The target was the ribonuclease P protein component from Bacteroidota.

Target sequence: MTEAYSTDCKKTFSKQEKLCSAKAIENIFANGNSFVAYPLRVVYLFSDEDNKENQYASVMISVAKKKFKRAVKRNRVKRLIREAYRLNKSSLSELLQIHNKRLDIAFLYLKTELPTYAEIEKAMQKAQILLSDKIRKIEQTE

Starting minibinder sequence: QPNVSLSGYSISELRQYARENGIDYNYDDVDAGEEDVPDEEAPEEVRRRRLLYGVYMYLYLKMFEQQQ

Modelled complex:
Amino acid sequence: MTEAYSTDCKKTFSKQEKLCSAKAIENIFANGNSFVAYPLRVVYLFSDEDNKENQYASVMISVAKKKFKRAVKRNRVKRLIREAYRLNKSSLSELLQIHNKRLDIAFLYLKTELPTYAEIEKAMQKAQILLSDKIRKIEQTE
Amino acid sequence: QPNVSLSGYSISELRQYARENGIDYNYDDVDAGEEDVPDEEAPEEVRRRRLLYGVYMYLYLKMFEQQQ
């Protein structure tokens, strides 16, 4: 299922899709840009580096501890964001492949209340559209 | 943004950097790497990466607060 070949990248939010390199973390915060798709702030960085194992994007999720005292609530928010990303990432992944780009993303949850899935999915769909537009603008300004 | 790369700092160096700069590295719960392993059970490198995430996330979020 999560074997050596990369057939699994669409269905799961795999370890390879998690933004876990110390250097990559430093880079996205030093050089990245952001926008808001409420209740998410989206920090992103495109690069021309080689795509590893058919992975075009790496994702990190952040939920404020000061806003959510209970880890159960924070984990619920993170699960909703991961699910929305997993189910809505296909078009962006195709554009990244076509344009030979990698994308590092951090999703920062901005609310103090638990969201509904519908609210998160709407925000995620907006984020995916805006990120896709940014890929297209890069090509236009060449 | 720090003047030097923090990605090579040890845990003790990161903690000292945070103290000196008033950084609350527990500001956000960041899901990067092995998310469900508690620190007392995690390898040192995982604990270091979590601390590094906390420092950079704090600095990043404060930057946007200053822009508003």

All structures and mutational effects were predicted computationally, and none was measured by experiment.

## Variant 1: Tyr53Val

With Tyr53Val applied to the starting binder, the initial baseline, predicted binding was essentially unchanged. Tyr53, in the binder's second helix, had rested against target Ile25 and Met60, whereas the shorter valine reached only Ile25. Changes elsewhere, including a new salt bridge from binder Asp36 to target Lys78, may have offset the loss. The mutation was not kept.

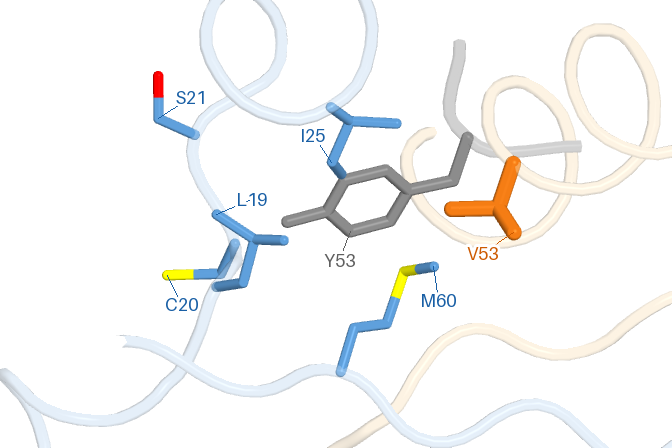
Tyr53Val is shown with the old side chain in gray, the new one in orange and target residues, including Ile25 and Met60, in blue. The close-ups each come from a single predicted structure, whose polar contacts are dashed; a bond that most other predictions lack is treated as absent in the text.

## Variant 2: Phe64Leu

The Phe64Leu variant looked like a better binder than the baseline in the predictions. Both side chains, late in the second helix, lay against target Arg41. Leucine may have fitted the aliphatic part of the arginine more comfortably, although the contacts did not explain the gain. Phe64Leu was carried forward.

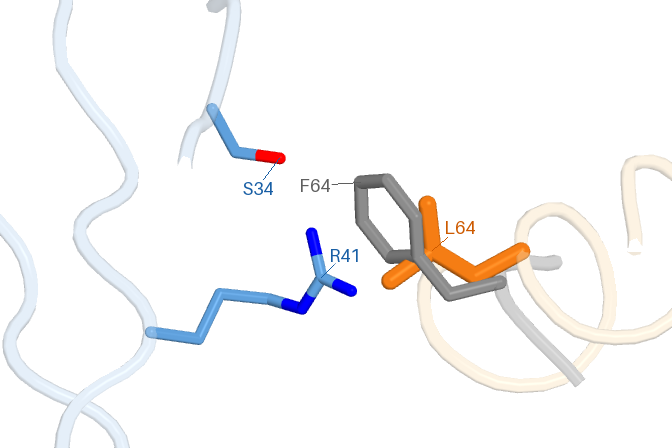
Phe64Leu is shown with target Ser34 and Arg41.

## Variant 3: Leu6Ala

The Leu6Ala variant was computed to be a far weaker binder than the baseline. Leu6, in the binder's N-terminal loop, had only grazed target Glu26, yet with alanine the binder could not be placed reliably on the target. The leucine may therefore have supported the binder's own conformation. Leu6 was retained.

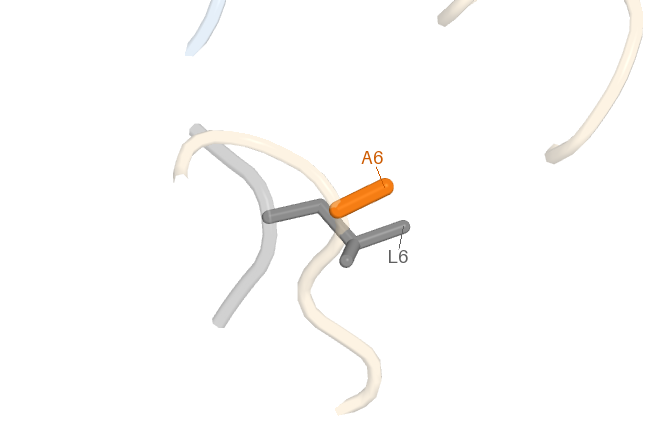
Leu6Ala is shown with no target residue close enough to be drawn.

## Variant 4: Asp31Ala

When Asp31Ala was introduced, binding was expected to stay about the same. Alanine preserved the main-chain hydrogen bond between the binder's strand and target Ile61 but gave up the salt bridge to target Arg82. That charge pair thus appeared dispensable. The baseline stayed as it was.

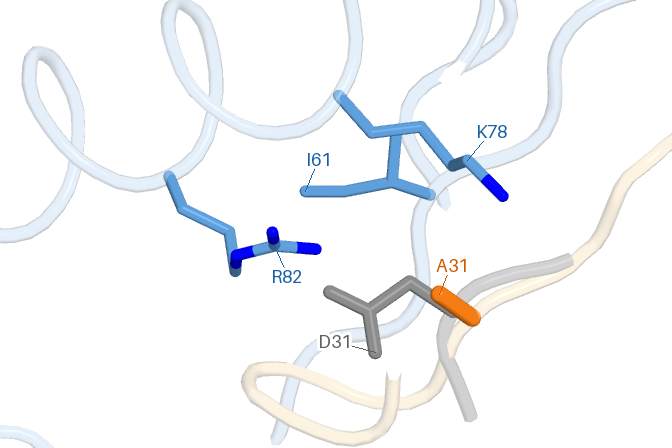
Asp31Ala is shown with target Ile61, Lys78 and Arg82.

## Variant 5: Tyr53Phe

In the models, Tyr53Phe appeared to bind better than the baseline. The ring remained against target Ile25, Phe29, Met60 and Ser62, while the hydrogen bond to Ser62 disappeared, as did a main-chain bond between binder Tyr27 and target Lys65. This largely nonpolar patch probably suited a ring with no hydroxyl to bury. Tyr53Phe joined Phe64Leu in the baseline.

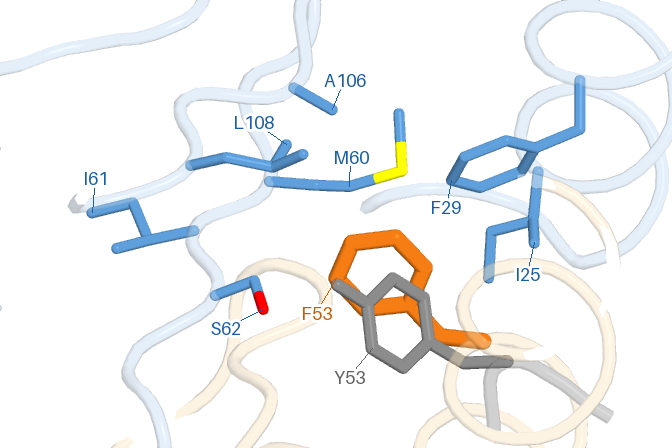
Tyr53Phe is shown among target residues including Ile25, Phe29, Met60 and Ser62.

## Variant 6: Ser7Ala

The Ser7Ala variant differed little from the baseline in predicted binding. At this loop position, alanine lost the serine's packing against target Glu26 but kept the backbone hydrogen bond to it and the contact with target Ala22. The hydroxyl seemed to contribute little, and the mutation was not adopted.

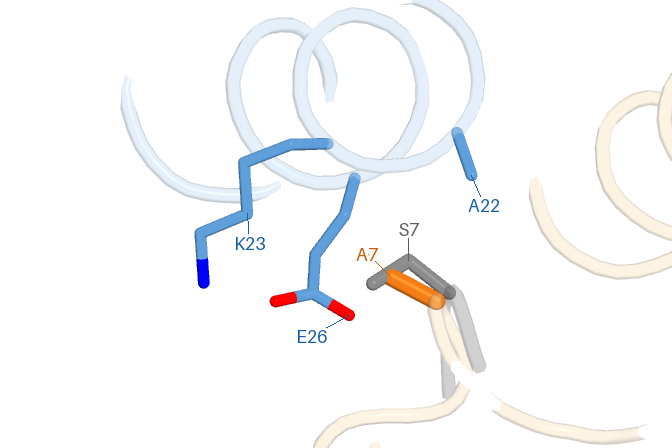
Ser7Ala is shown with target Ala22, Lys23 and Glu26.

## Variant 7: Leu52Phe

With Leu52Phe in place, binding was predicted to weaken greatly. Leu52, in the second helix, had sat against target Ala22 and Ile25. Phenylalanine also reached target Glu26, but the binder shifted: its Ser7 lost packing against Glu26, and its Tyr56 and Tyr60 lost hydrogen bonds to target Glu26 and Ser34, respectively. The ring was probably too bulky for the site, and leucine was kept.

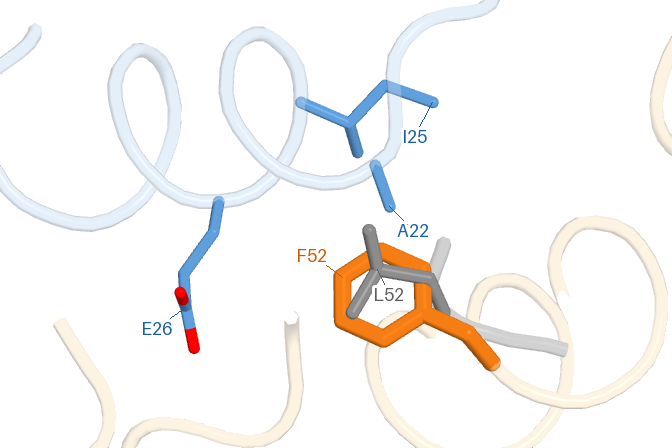
Leu52Phe is shown with target Ala22, Ile25 and Glu26.

## Variant 8: Val30Asp

The modelled Val30Asp variant looked like a worse binder than the baseline. Val30, in the strand, had made only marginal contact with target Ile61. Aspartate formed a salt bridge with target Arg82, and binder Asp28 gained bridges to target Lys65 and Arg74, while binder Asp29 lost its bridge to target Lys78. The added charge pairs may not have repaid the loss of valine's strong preference for a strand conformation. Val30 was retained.

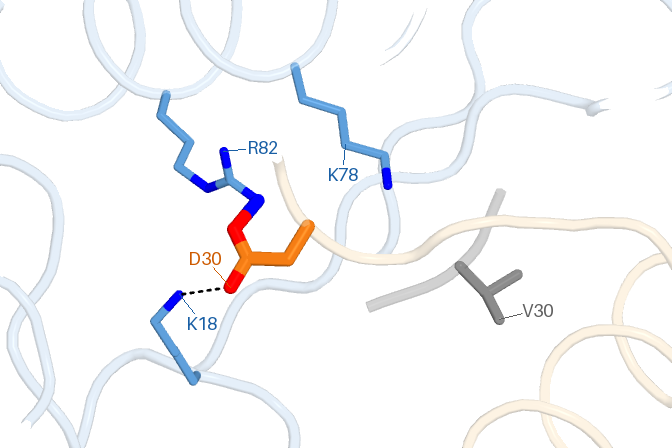
Val30Asp is shown with target Lys18, Lys78 and Arg82, with the old binder laid onto the new pose.

## Variant 9: Gly33Ala

The Gly33Ala variant was comparable to the baseline in computed binding. Gly33, in the loop after the strand, had brushed target Lys18, and alanine made no lasting contact. New contacts elsewhere, including a salt bridge from binder Asp28 to target Arg74, brought no evident benefit. Glycine remained.

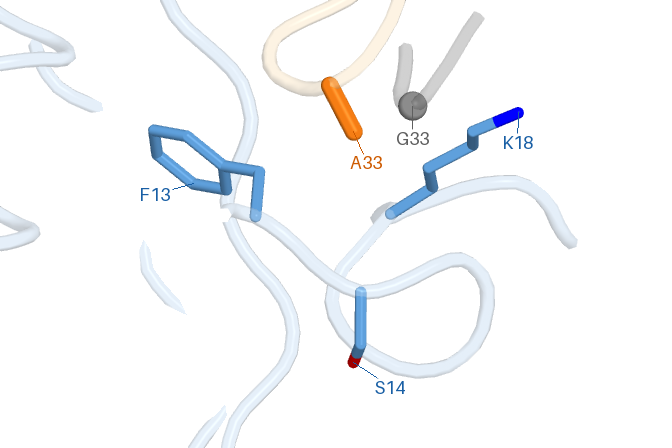
Gly33Ala is shown with target Phe13, Ser14 and Lys18, with the old binder superimposed on the new pose.

## Variant 10: Glu34Asp

When Glu34Asp was applied, predicted binding held roughly steady. The loop glutamate had no consistent partner in the baseline, and the shorter aspartate only skimmed target Lys18 and Arg82. Conserving the charge at a loosely engaged position probably altered little. The mutation was not carried forward.

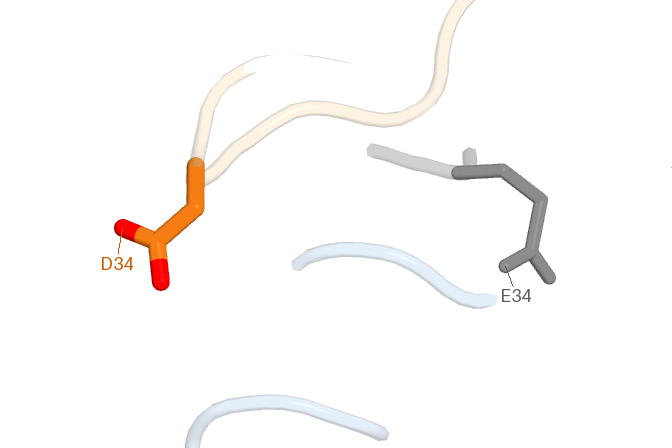
Glu34Asp is shown with the old binder laid onto the new pose and no target residue near enough to be drawn.

## Variant 11: Tyr56Phe

Tyr56Phe emerged from the predictions as a far worse binder than the baseline. The ring, in the second helix, still lay against target Glu26 and Phe29, but the hydrogen bond to Glu26 was gone. Binder Arg49 also lost its bond to the backbone of target Cys20. Covering a carboxylate without supplying a hydrogen-bond donor was probably costly, and Tyr56 was kept.

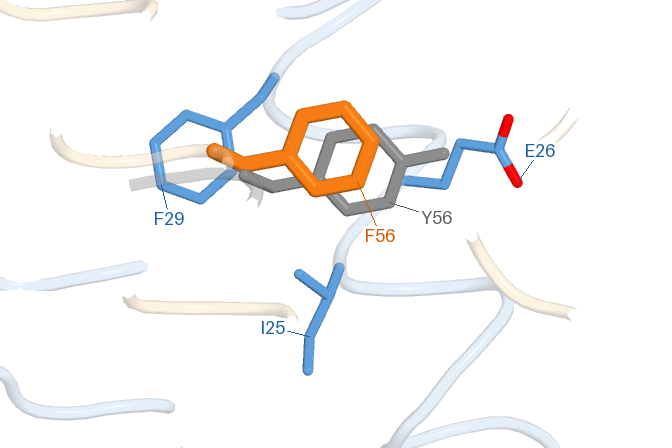
Tyr56Phe is shown with target Ile25, Glu26 and Phe29.

## Variant 12: Leu6Lys

The Leu6Lys variant was predicted to be a much weaker binder than the baseline. Leu6 had formed a backbone hydrogen bond to target Glu26, and with lysine no dependable binding arrangement was found. Since neither alanine nor a long, charged side chain could replace it, leucine's nonpolar bulk may have held the loop in position. The mutation was discarded.

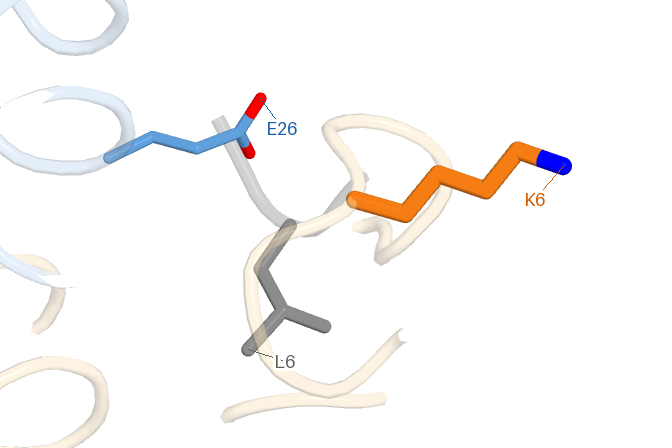
Leu6Lys is shown with target Glu26, with the variant laid onto the earlier design's pose.

## Variant 13: Tyr56Lys

With Tyr56Lys, binding was expected to persist at about the baseline level. Lysine stayed against target Glu26 and Phe29 and replaced the hydrogen bond to Glu26 with a salt bridge. Binder Ser7 lost its backbone bond to Glu26, while binder Asp28 and Asp36 gained bridges to target Arg74 and Arg79, respectively. Together with Tyr56Phe, this suggested that a polar partner for Glu26 mattered more than an aromatic ring. Tyrosine remained in the baseline.

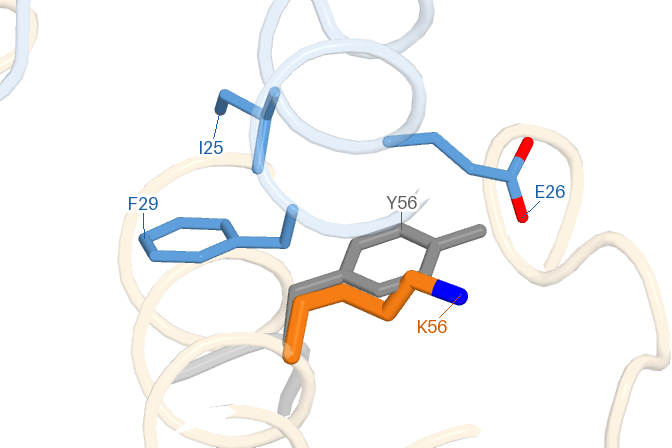
Tyr56Lys is shown with target Ile25, Glu26 and Phe29.

## Variant 14: Ala32Asp

The Ala32Asp variant looked neither better nor worse than the baseline in modelled binding. Ala32, just beyond the strand, had made glancing contacts with target Lys18, Leu19, Cys20 and Val59, and aspartate only grazed target Glu17. Neither side chain engaged the target firmly, which may explain the similarity. The mutation was not kept.

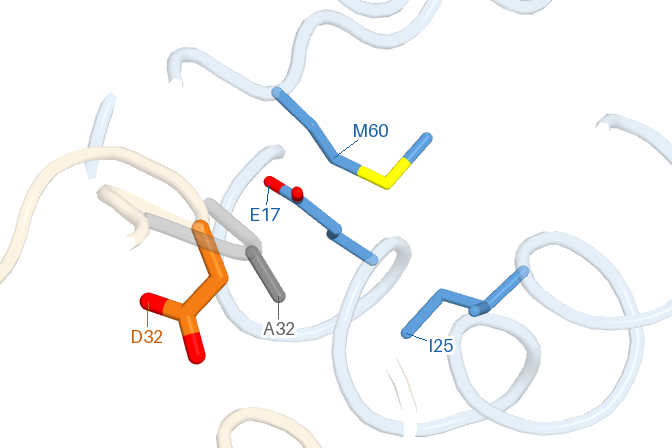
Ala32Asp is shown with target Glu17, Ile25 and Met60.

## Variant 15: Met57Thr

The Met57Thr variant was about equal to the baseline in predicted binding. Met57, in the second helix, had touched target Phe29 and Leu108, and the shorter threonine kept only Leu108. Binder Phe53 and Tyr56 still covered Phe29, perhaps making the methionine's reach redundant. The baseline was unchanged.

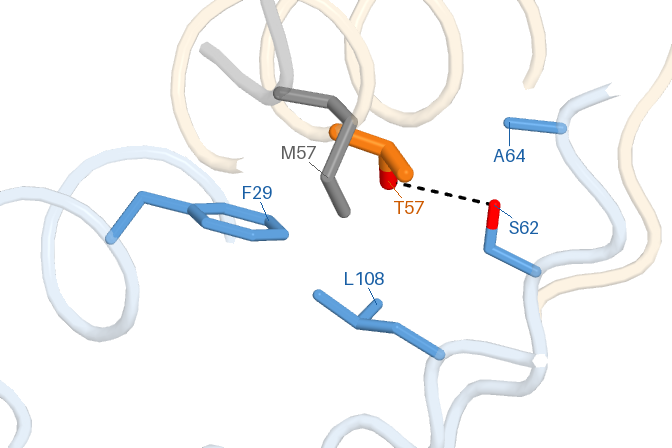
Met57Thr is shown with target Phe29, Ser62, Ala64 and Leu108.

## Variant 16: Ala32Ile

When Ala32Ile was introduced, binding was predicted to strengthen. In place of alanine's glancing contacts, isoleucine settled against target Met60, although binder Leu6 lost its backbone bond to target Glu26. The larger nonpolar side chain probably extended the hydrophobic interface in a way that neither alanine nor aspartate could. Ala32Ile was added to the baseline.

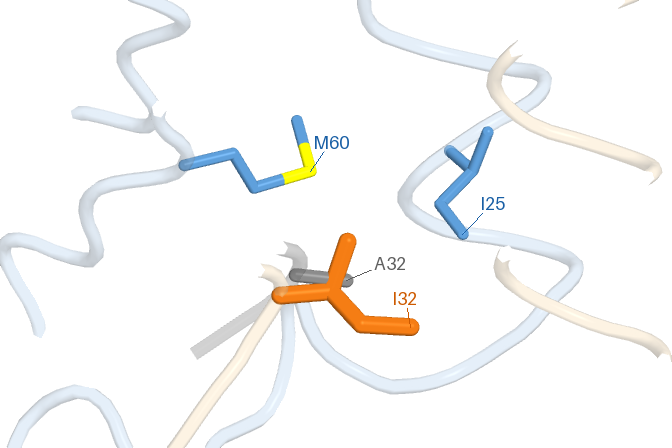
Ala32Ile is shown with target Ile25 and Met60.

## Variant 17: Tyr27Phe

In the models, Tyr27Phe appeared to bind about as well as the baseline. Tyr27, in the loop before the strand, had shared a main-chain hydrogen bond with target Lys65, whereas phenylalanine had no persistent contact. That bond had also been lost with Tyr53Phe and seemed to matter little. Tyr27 was retained.

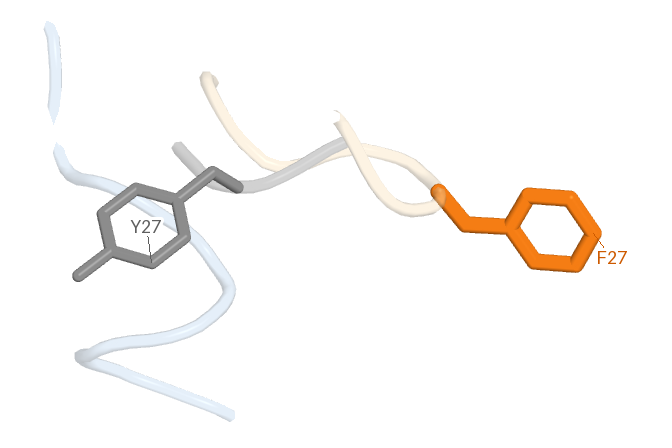
Tyr27Phe is shown with the old binder superimposed on the new pose and no target residue close enough to be drawn.

## Variant 18: Phe53Asn

The Phe53Asn variant was computed to be a far weaker binder than the baseline. Phe53 had nestled among target Ile25, Phe29, Met60, Ser62, Ala106 and Leu108, of which asparagine reached only Ile25 and Met60. Hydrogen bonds from binder Ser7, Asp28 and Asp29 to target Glu26, Ser62 and Val63, respectively, were also lost. Because valine had earlier been tolerated in place of tyrosine, the amide's polarity probably mattered beyond its smaller size. Phe53 was kept.

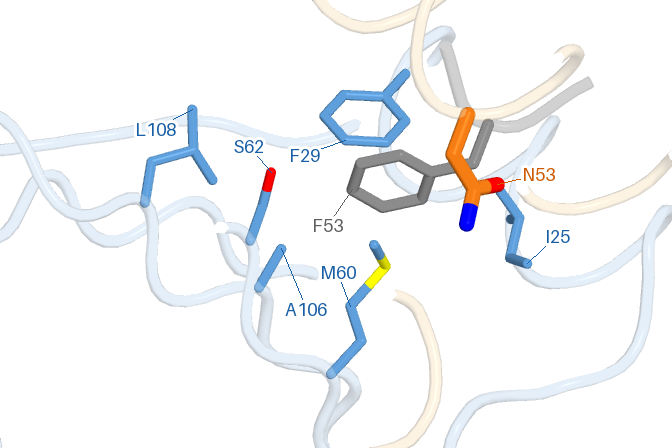
Phe53Asn is shown with target Ile25, Phe29, Met60, Ser62, Ala106 and Leu108.

## Variant 19: Ser5Asn

With Ser5Asn applied, binding was expected to weaken. Ser5, in the N-terminal loop, had formed a hydrogen bond to target Glu26, which asparagine scarcely contacted. Binder Ser7 and Tyr56 also lost hydrogen bonds to Glu26, although binder Gly33 gained a main-chain bond to target Lys18. The larger side chain may have disturbed the donors gathered around the glutamate. Serine was retained.

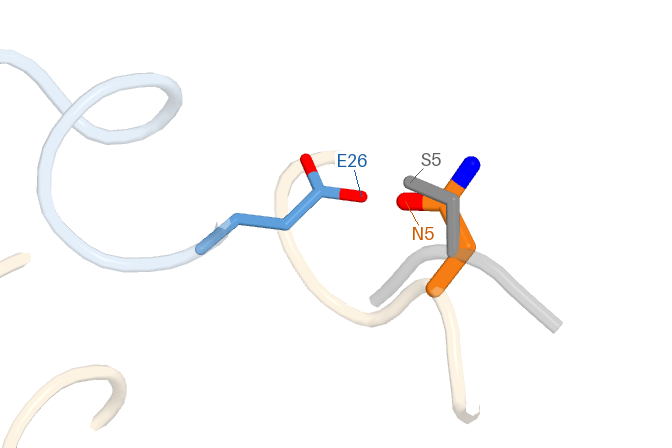
Ser5Asn is shown with target Glu26.

## Final design

The best design combined Ala32Ile, Tyr53Phe and Phe64Leu. It was predicted to bind far better than the starting design, and its interface was modelled with confidence.

Final sequence: QPNVSLSGYSISELRQYARENGIDYNYDDVDIGEEDVPDEEAPEEVRRRRLLFGVYMYLYLKMLEQQQ

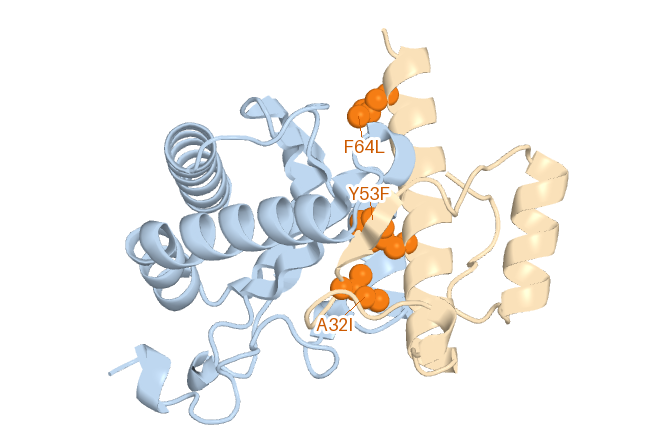
The final complex is shown with the target in pale blue, the binder in pale orange and the side chains that differ from the start as orange spheres.

## What the predictions favored

The predictions favored a nonpolar center on the binder's second helix. Phenylalanine at position 53 best suited the target patch formed by Ile25, Phe29, Met60, Ser62, Ala106 and Leu108, and isoleucine at binder loop position 32 added contact with Met60. Leucine was preferred to phenylalanine both at position 52, against target Ala22 and Ile25, and at position 64, against target Arg41.

Beside this center, target Glu26 appeared to need polar partners. The favored binder residues were serine at position 5 and a hydrogen-bond donor at position 56, either tyrosine or lysine. Leucine was strongly preferred at position 6, possibly to support the loop facing Glu26.

The binder's strand paired with target Ile61 and Val63 through its backbone, with valine preferred to aspartate at position 30. Acidic binder residues in and after the strand met basic target residues, but removing the charge at position 31 or adding one at position 32 made little predicted difference. The changes most clearly to be avoided were a small polar residue such as asparagine at binder position 53, a bulky ring at 52, a ring without a donor at 56, and alanine or lysine at 6.